The binder covered a patch of a bacterial macro domain-containing protein made largely of loops, where aromatic side chains and glycine-rich stretches sat alongside charged residues and parts of nearby helices. The binder was a 69-residue minibinder, and it met this surface with three helices and a connecting loop. All structures and binding effects here are model predictions, so experiments might show something different.

Target sequence: MSLNFNINSIPAKLLKDDLSAMEVEAFVFYARKDLVLGAGYGTAISTRGGPTIKAELDKIGGAKTSDAVLTKAGELKAKHIIHAIGPEFQEPDLKNKLLNTIENTLKCADENGIKQIAFPLMGTGFYGIPLDVCSSIMIESFTKYLTNSTGIQEIIICANDNREYNAFSNILENKG

Starting binder sequence: MIKFTKKTRKEFKEILKELFGKTEKMKKEFDENISDRIDEGNSLFLEDLAENAYLYFGDERLKEFIKNN

In silico complex, binder last:
Amino acid sequence: MSLNFNINSIPAKLLKDDLSAMEVEAFVFYARKDLVLGAGYGTAISTRGGPTIKAELDKIGGAKTSDAVLTKAGELKAKHIIHAIGPEFQEPDLKNKLLNTIENTLKCADENGIKQIAFPLMGTGFYGIPLDVCSSIMIESFTKYLTNSTGIQEIIICANDNREYNAFSNILENKG
Amino acid sequence: MIKFTKKTRKEFKEILKELFGKTEKMKKEFDENISDRIDEGNSLFLEDLAENAYLYFGDERLKEFIKNN
Repeated sequence: MSLNFNINSIPAKLLKDDLSAMEVEAFVFYARKDLVLGAGYGTAISTRGGPTIKAELDKIGGAKTSDAVLTKAGELKAKHIIHAIGPEFQEPDLKNKLLNTIENTLKCADENGIKQIAFPLMGTGFYGIPLDVCSSIMIESFTKYLTNSTGIQEIIICANDNREYNAFSNILENKG
Repeated sequence: MIKFTKKTRKEFKEILKELFGKTEKMKKEFDENISDRIDEGNSLFLEDLAENAYLYFGDERLKEFIKNN
């Protein structure tokens, strides 16, 4: 299940997959300020990628909302992980903070020569952002950033399940 | 990985419904954006949800849904 499209002139793809198992140049992890990988998706990263990812994060020590930090991806198929510190649950000004987080993630990719980057749906689940709002914020951020000169050559949006995929694809239909 | 059965998903959902129900804003967020995801989500999604809920609410019942934390 996949959709190919463009954001401005940059190729983009919506697909359903297991993000931390993807063979991509970089993928984005929605991270905590303390840079602890945690349970769920973080356990998948640490289990599959081994201990070096956590070791890199420990040297960094922490980050602030809207920051993006790069690590290598250990034994994962990806080359890098961009740990994006999105807004926390109930954090005020959530939309602007998420827009800033995505912008800084893309800047991090550019500054490090990353040309292919895969995103999860940013801010869903516990954080309570509706899937359609999350999808709209992501498209808005990508569109704005990719208006300028960039080294990015491909954006992948990796949906965790059919509900995420359909929410994002519905936004694409409406923009299209 | 924690294995989420139909029974444990129901238990988890009831705990979160109670915790989110403390304000009308959180109750609405749960009902609209989270509740159905508990029925449908994979183990990674549910473990992530459980840990974040534990960190925010501090409810010890959530620990049973957080493996290796």

Each trial mutated the best design so far, the current lead, and was judged against it. The first, E to M at position 29 in helix 2, was predicted to be harmless. The glutamate had hydrogen-bonded to target Q90, whereas methionine lay against target F89 and G128, and binder K25 also lost its bond to Q90. The exchange brought no net gain, so the starting design stayed.

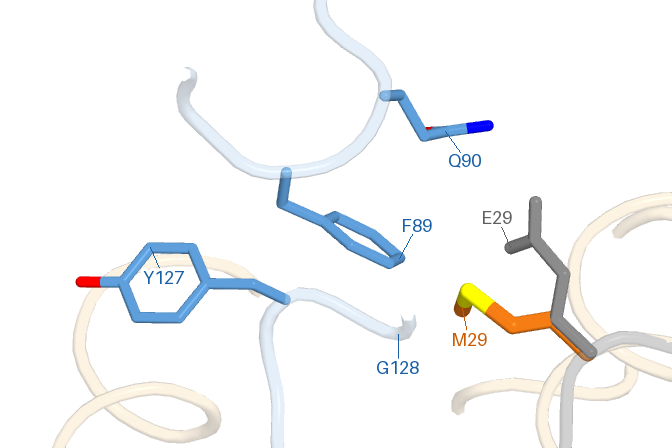
E to M at position 29, with the old side chain in gray, the new one in orange, and target F89, Q90, Y127 and G128 in blue. Throughout, dashed lines are the polar contacts of just the one model drawn; the discussion ignores those that don't recur across predictions.

L to K at position 49, in helix 3, was predicted to be very harmful. Leucine had rested on target F126, and with lysine the binder could not be placed reliably. Putting a charge against that nonpolar ring was the likely cost.

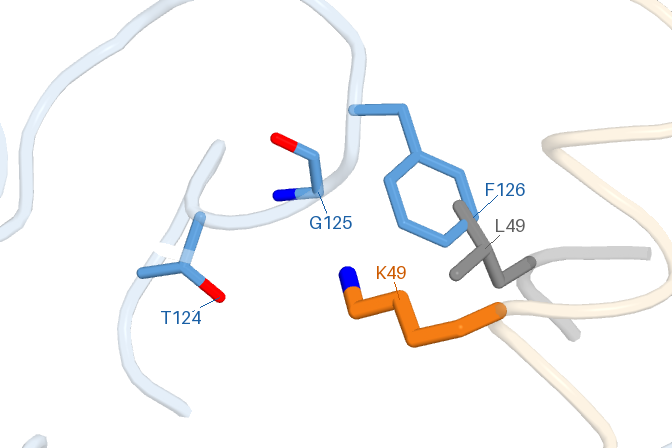
L to K at position 49, with target T124, G125 and F126.

For L to M at position 49, the prediction was a harmless change. Methionine kept the contact with target F126 and reached G125, while binder R37 met target L131 and binder N52 hydrogen-bonded to target Y127. Staying hydrophobic seemed sufficient, as the added contacts gave no advantage, and leucine was retained.

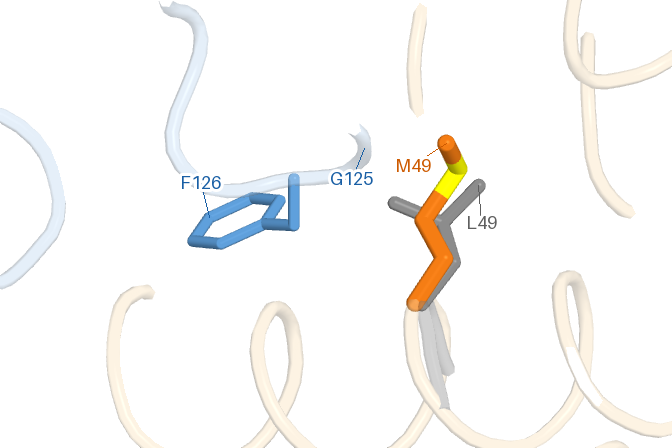
L to M at position 49, beside target G125 and F126.

E to K at position 47, also in helix 3, came out neutral in the prediction. Either side chain only grazed target A39 and G40, which probably explains why a charge reversal was tolerated. Nearby contacts shifted, and binder E51 lost its salt bridge to target R32 with no evident penalty.

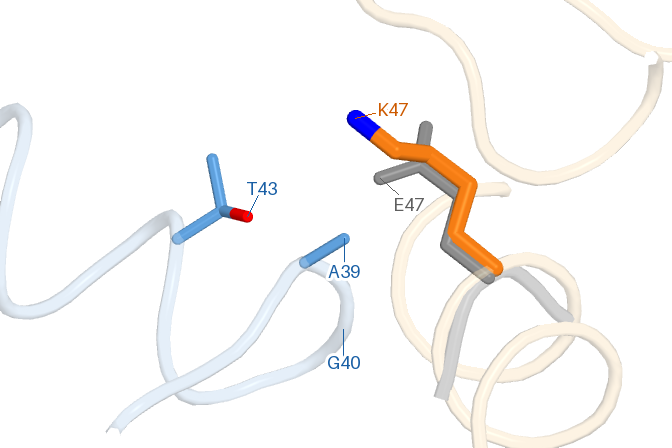
E to K at position 47, near target A39, G40 and T43.

One turn along, E to Q at position 51 was predicted to be harmless. Glutamate had paired with target R32, lain against G38 and A39, and hydrogen-bonded to the A39 backbone. Glutamine kept only the packing and backbone bond at A39, suggesting that the salt bridge was dispensable.

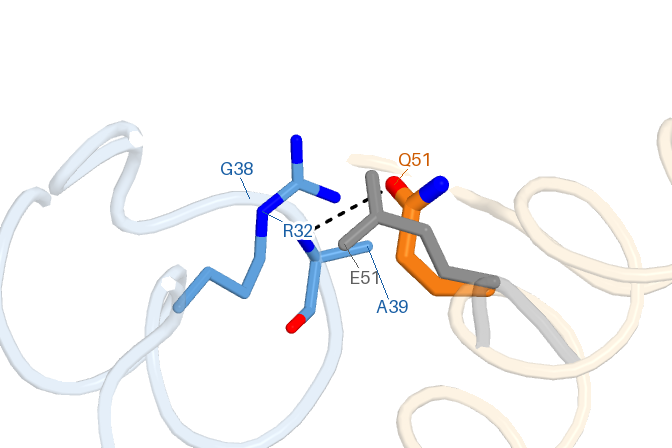
E to Q at position 51, with target R32, G38 and A39.

The mutation E to K at position 51 was predicted to be harmful. Lysine still lay against target G38 and A39, but both the salt bridge and the backbone hydrogen bond were gone. Since glutamine had been tolerated, the cost probably came from losing the backbone bond, bringing a positive charge near target R32, or both.

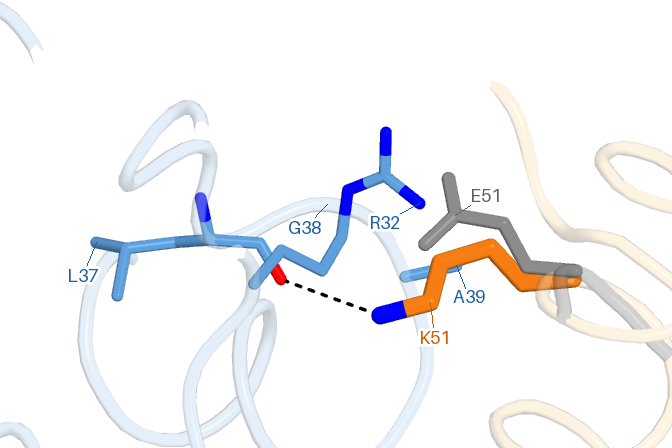
E to K at position 51, with target R32, L37, G38 and A39.

Y to K at position 56, in helix 3, had a strongly harmful predicted effect. Lysine touched target F89 and F126 just as tyrosine had, although binder K25 and E29 lost their hydrogen bonds to target Q90. A flexible, charged chain was presumably a poor substitute for a broad ring against these phenylalanines.

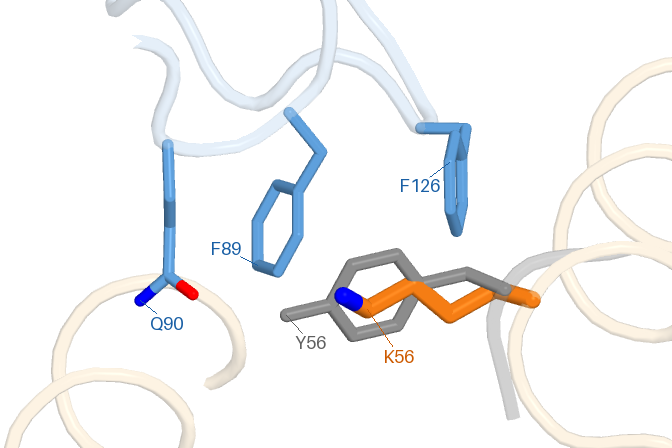
Y to K at position 56, beside target F89, Q90 and F126.

D to H at position 48, in helix 3, was expected to be harmless. Histidine preserved the aspartate's contact with target Y41, reached Y127 and hydrogen-bonded to the backbone of F126. These additions did not amount to an improvement, and the starting design remained the current lead.

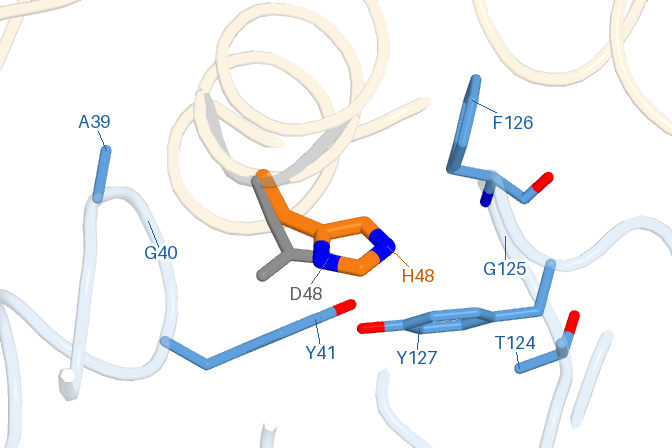
D to H at position 48, with target Y41, F126, Y127 and their neighbours.

L to Q at position 44, early in helix 3, was predicted to be helpful and was carried forward. Leucine had touched target G40, Y41 and A44, while glutamine touched G40 and Y41. The contacts did not explain the gain, though a polar side chain may have suited this spot better.

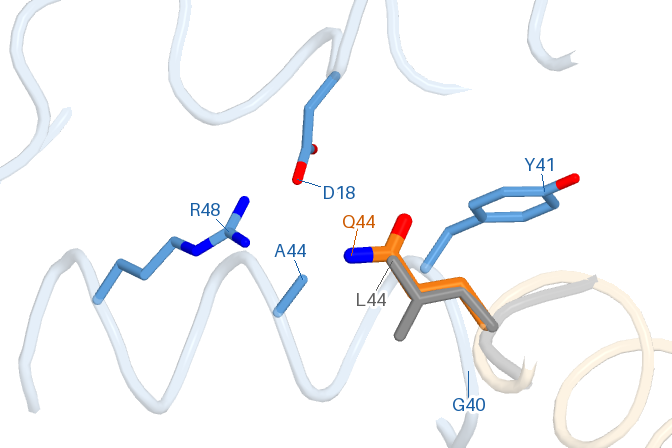
L to Q at position 44, with target D18, G40, Y41, A44 and R48.

In helix 1, F to L at position 20 was predicted to be very harmful. Phenylalanine had spanned target F89 and F126, but leucine reached only F89. New contacts from binder M26 to target Q90 and binder R37 to target R163 did not compensate, suggesting that this position needed the ring's shape as well as its hydrophobicity.

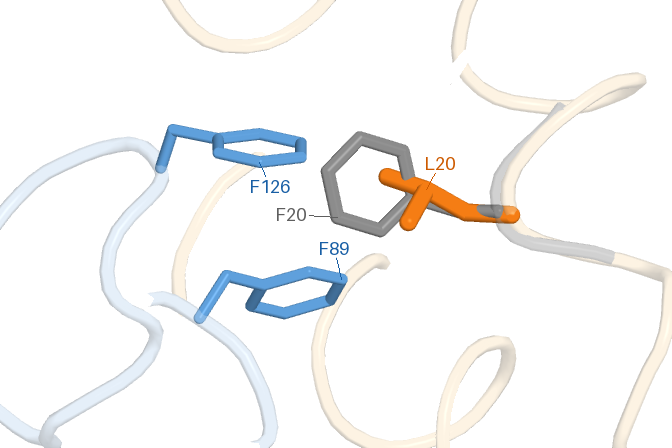
F to L at position 20, beside target F89 and F126.

With N to Y at position 52, in helix 3, the predicted effect was severely harmful. Asparagine had sat against target F126, and the variant had no dependable binding arrangement. The larger ring may simply not have fitted.

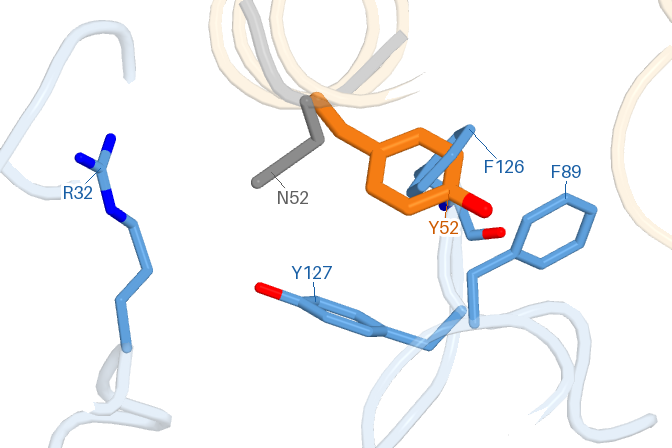
N to Y at position 52, with the variant laid onto the earlier design's pose near target R32, F89, F126 and Y127.

E to R at position 51 was predicted to be very harmful. Glutamate had engaged target R32, G38 and A39, but with arginine the binder's placement became too uncertain to read contacts from. Together with the lysine result, this pointed to repulsion from target R32, perhaps worsened by arginine's bulk.

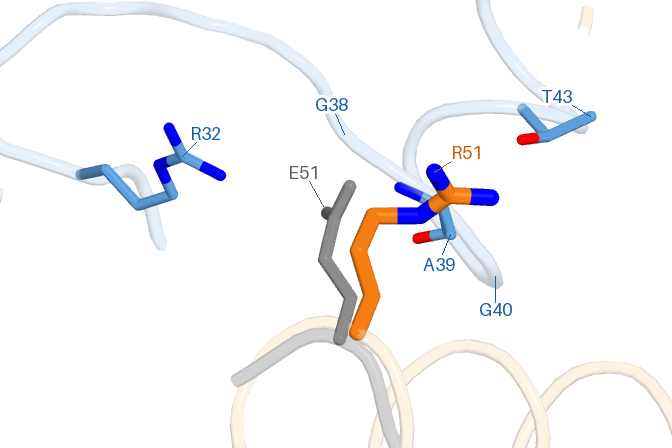
E to R at position 51, with the variant laid onto the earlier design's pose near target R32, G38, A39, G40 and T43.

For F to W at position 20, the predicted effect was harmful. Tryptophan kept both target F89 and F126, added G128 and made a backbone hydrogen bond to Q90. Around it, binder F57 gained contact with target F89 as binder M26 lost it, and binder K25 and E29 lost their bonds to target Q90. The larger ring apparently disturbed its neighbours, leaving phenylalanine the best fit among those tried.

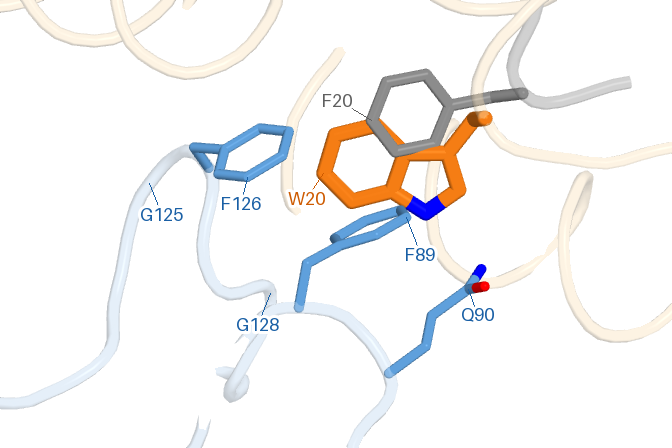
F to W at position 20, with target F89, Q90, G125, F126 and G128.

E to D at position 40, in helix 2, was predicted to be helpful and joined Q44 in the current lead. Aspartate kept the salt bridge to target R163 without lying along its side chain. Binder R37 now packed there, and binder D36 lost its own bridge to that arginine. The shorter acid may have allowed a better arrangement of this charged cluster.

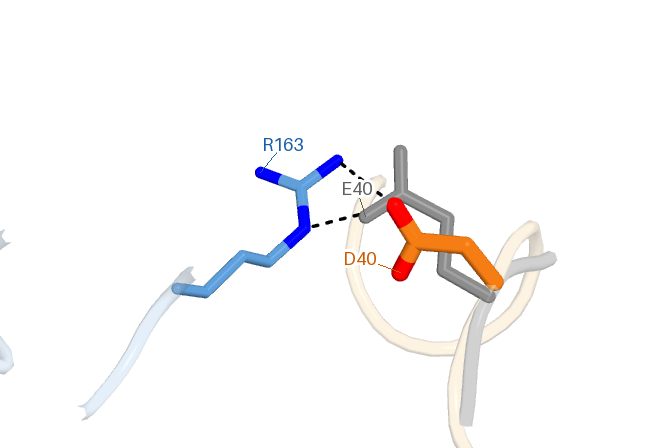
E to D at position 40, beside target R163.

E to I at position 29 came out helpful in the prediction and was kept. Isoleucine exchanged the hydrogen bond to target Q90 for packing against F89 and G128. Binder Y56 replaced K25 as a partner for target Q90, and binder N52 bonded to target Y127. Methionine had touched the same residues without benefit, so isoleucine's stiffer, branched shape may have mattered, although the two were tried in different backgrounds.

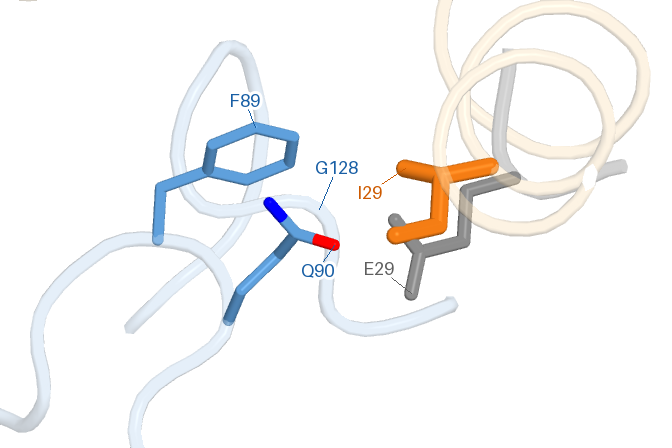
E to I at position 29, with target F89, Q90 and G128.

D to E at position 48 was predicted to be harmless and was not adopted. Both acids rested on target Y41, so the extra length seemed to offer little. Binder Q44 lost a hydrogen bond that it made to target D18 in the current lead, and binder D40 came near the like-charged target D161, with no apparent net cost.

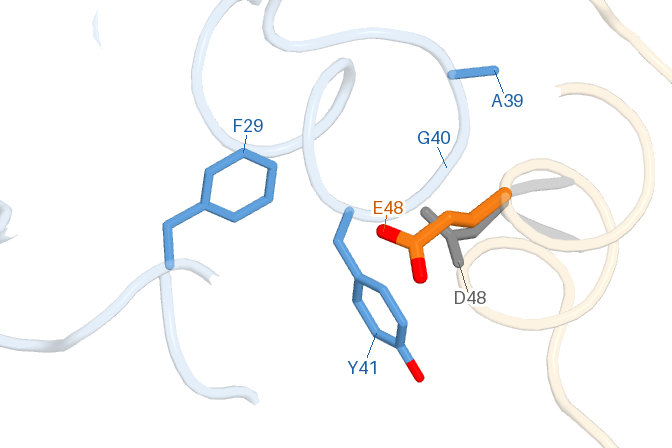
D to E at position 48, with target F29, A39, G40 and Y41.

Q to D at position 44 left predicted binding essentially unchanged, so glutamine stayed. Aspartate still lay against target G40 and Y41, but it lost the hydrogen bond to target D18 and set a negative charge beside that acid. The bond was therefore unlikely to be why glutamine had outdone leucine, and polarity seemed the better explanation.

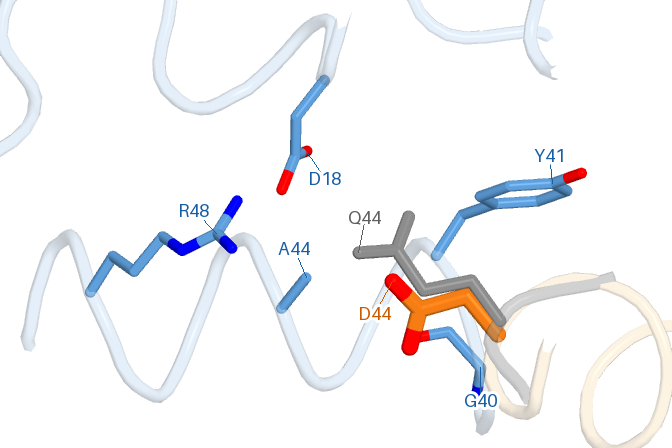
Q to D at position 44, with target D18, G40, Y41, A44 and R48.

At the binder's C terminus, N to Q at position 69 was predicted to be harmless. Neither amide made lasting contact with the target, and the current lead stood.

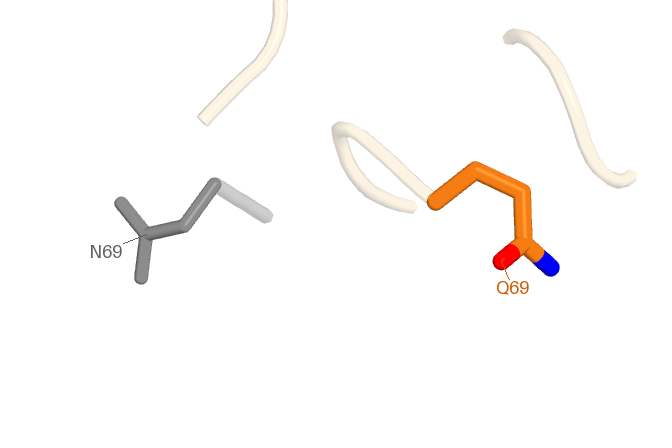
N to Q at position 69, with the old binder laid onto the new pose and no target residue close enough to draw.

The best design overall combined L to Q at position 44, E to D at position 40 and E to I at position 29. It was predicted to be far better than the start, and its interface was modelled with confidence.

Final binder sequence: MIKFTKKTRKEFKEILKELFGKTEKMKKIFDENISDRIDDGNSQFLEDLAENAYLYFGDERLKEFIKNN

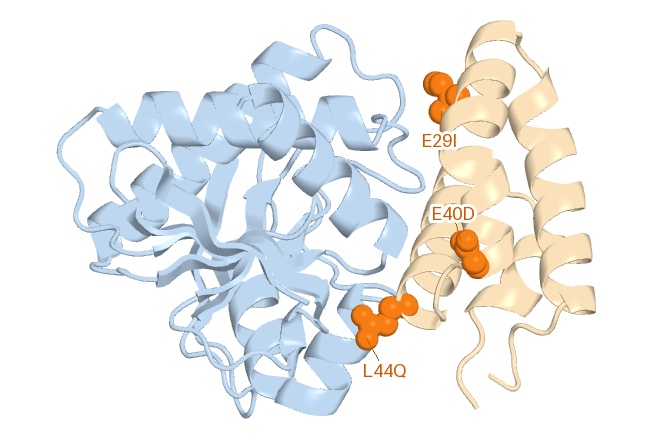
The whole final complex, with the target in pale blue, the binder in pale orange and the side chains that differ from the start as orange spheres.

Above all, the predictions favored a closely fitted, mostly nonpolar surface against target F89 and F126. On the binder, that meant phenylalanine at 20, tyrosine at 56, leucine or methionine at 49, isoleucine at 29 and a compact asparagine at 52, with M26 and A53 contributing untested contacts. Lysine at 49 or 56, tyrosine at 52, and either leucine or tryptophan at 20 were the changes to avoid.

Around that core, they favored polar side chains matched to the target. These were a short acid at binder position 40 facing target R163, glutamine or aspartate in place of leucine at binder position 44, and glutamate or glutamine at binder position 51, where positive charge was disfavored. Binder R37 formed salt bridges with target D161 and E164 but was never varied. Binder positions 47, 48 and 69 tolerated the substitutions tried, and added contacts alone were no assurance of better predicted binding.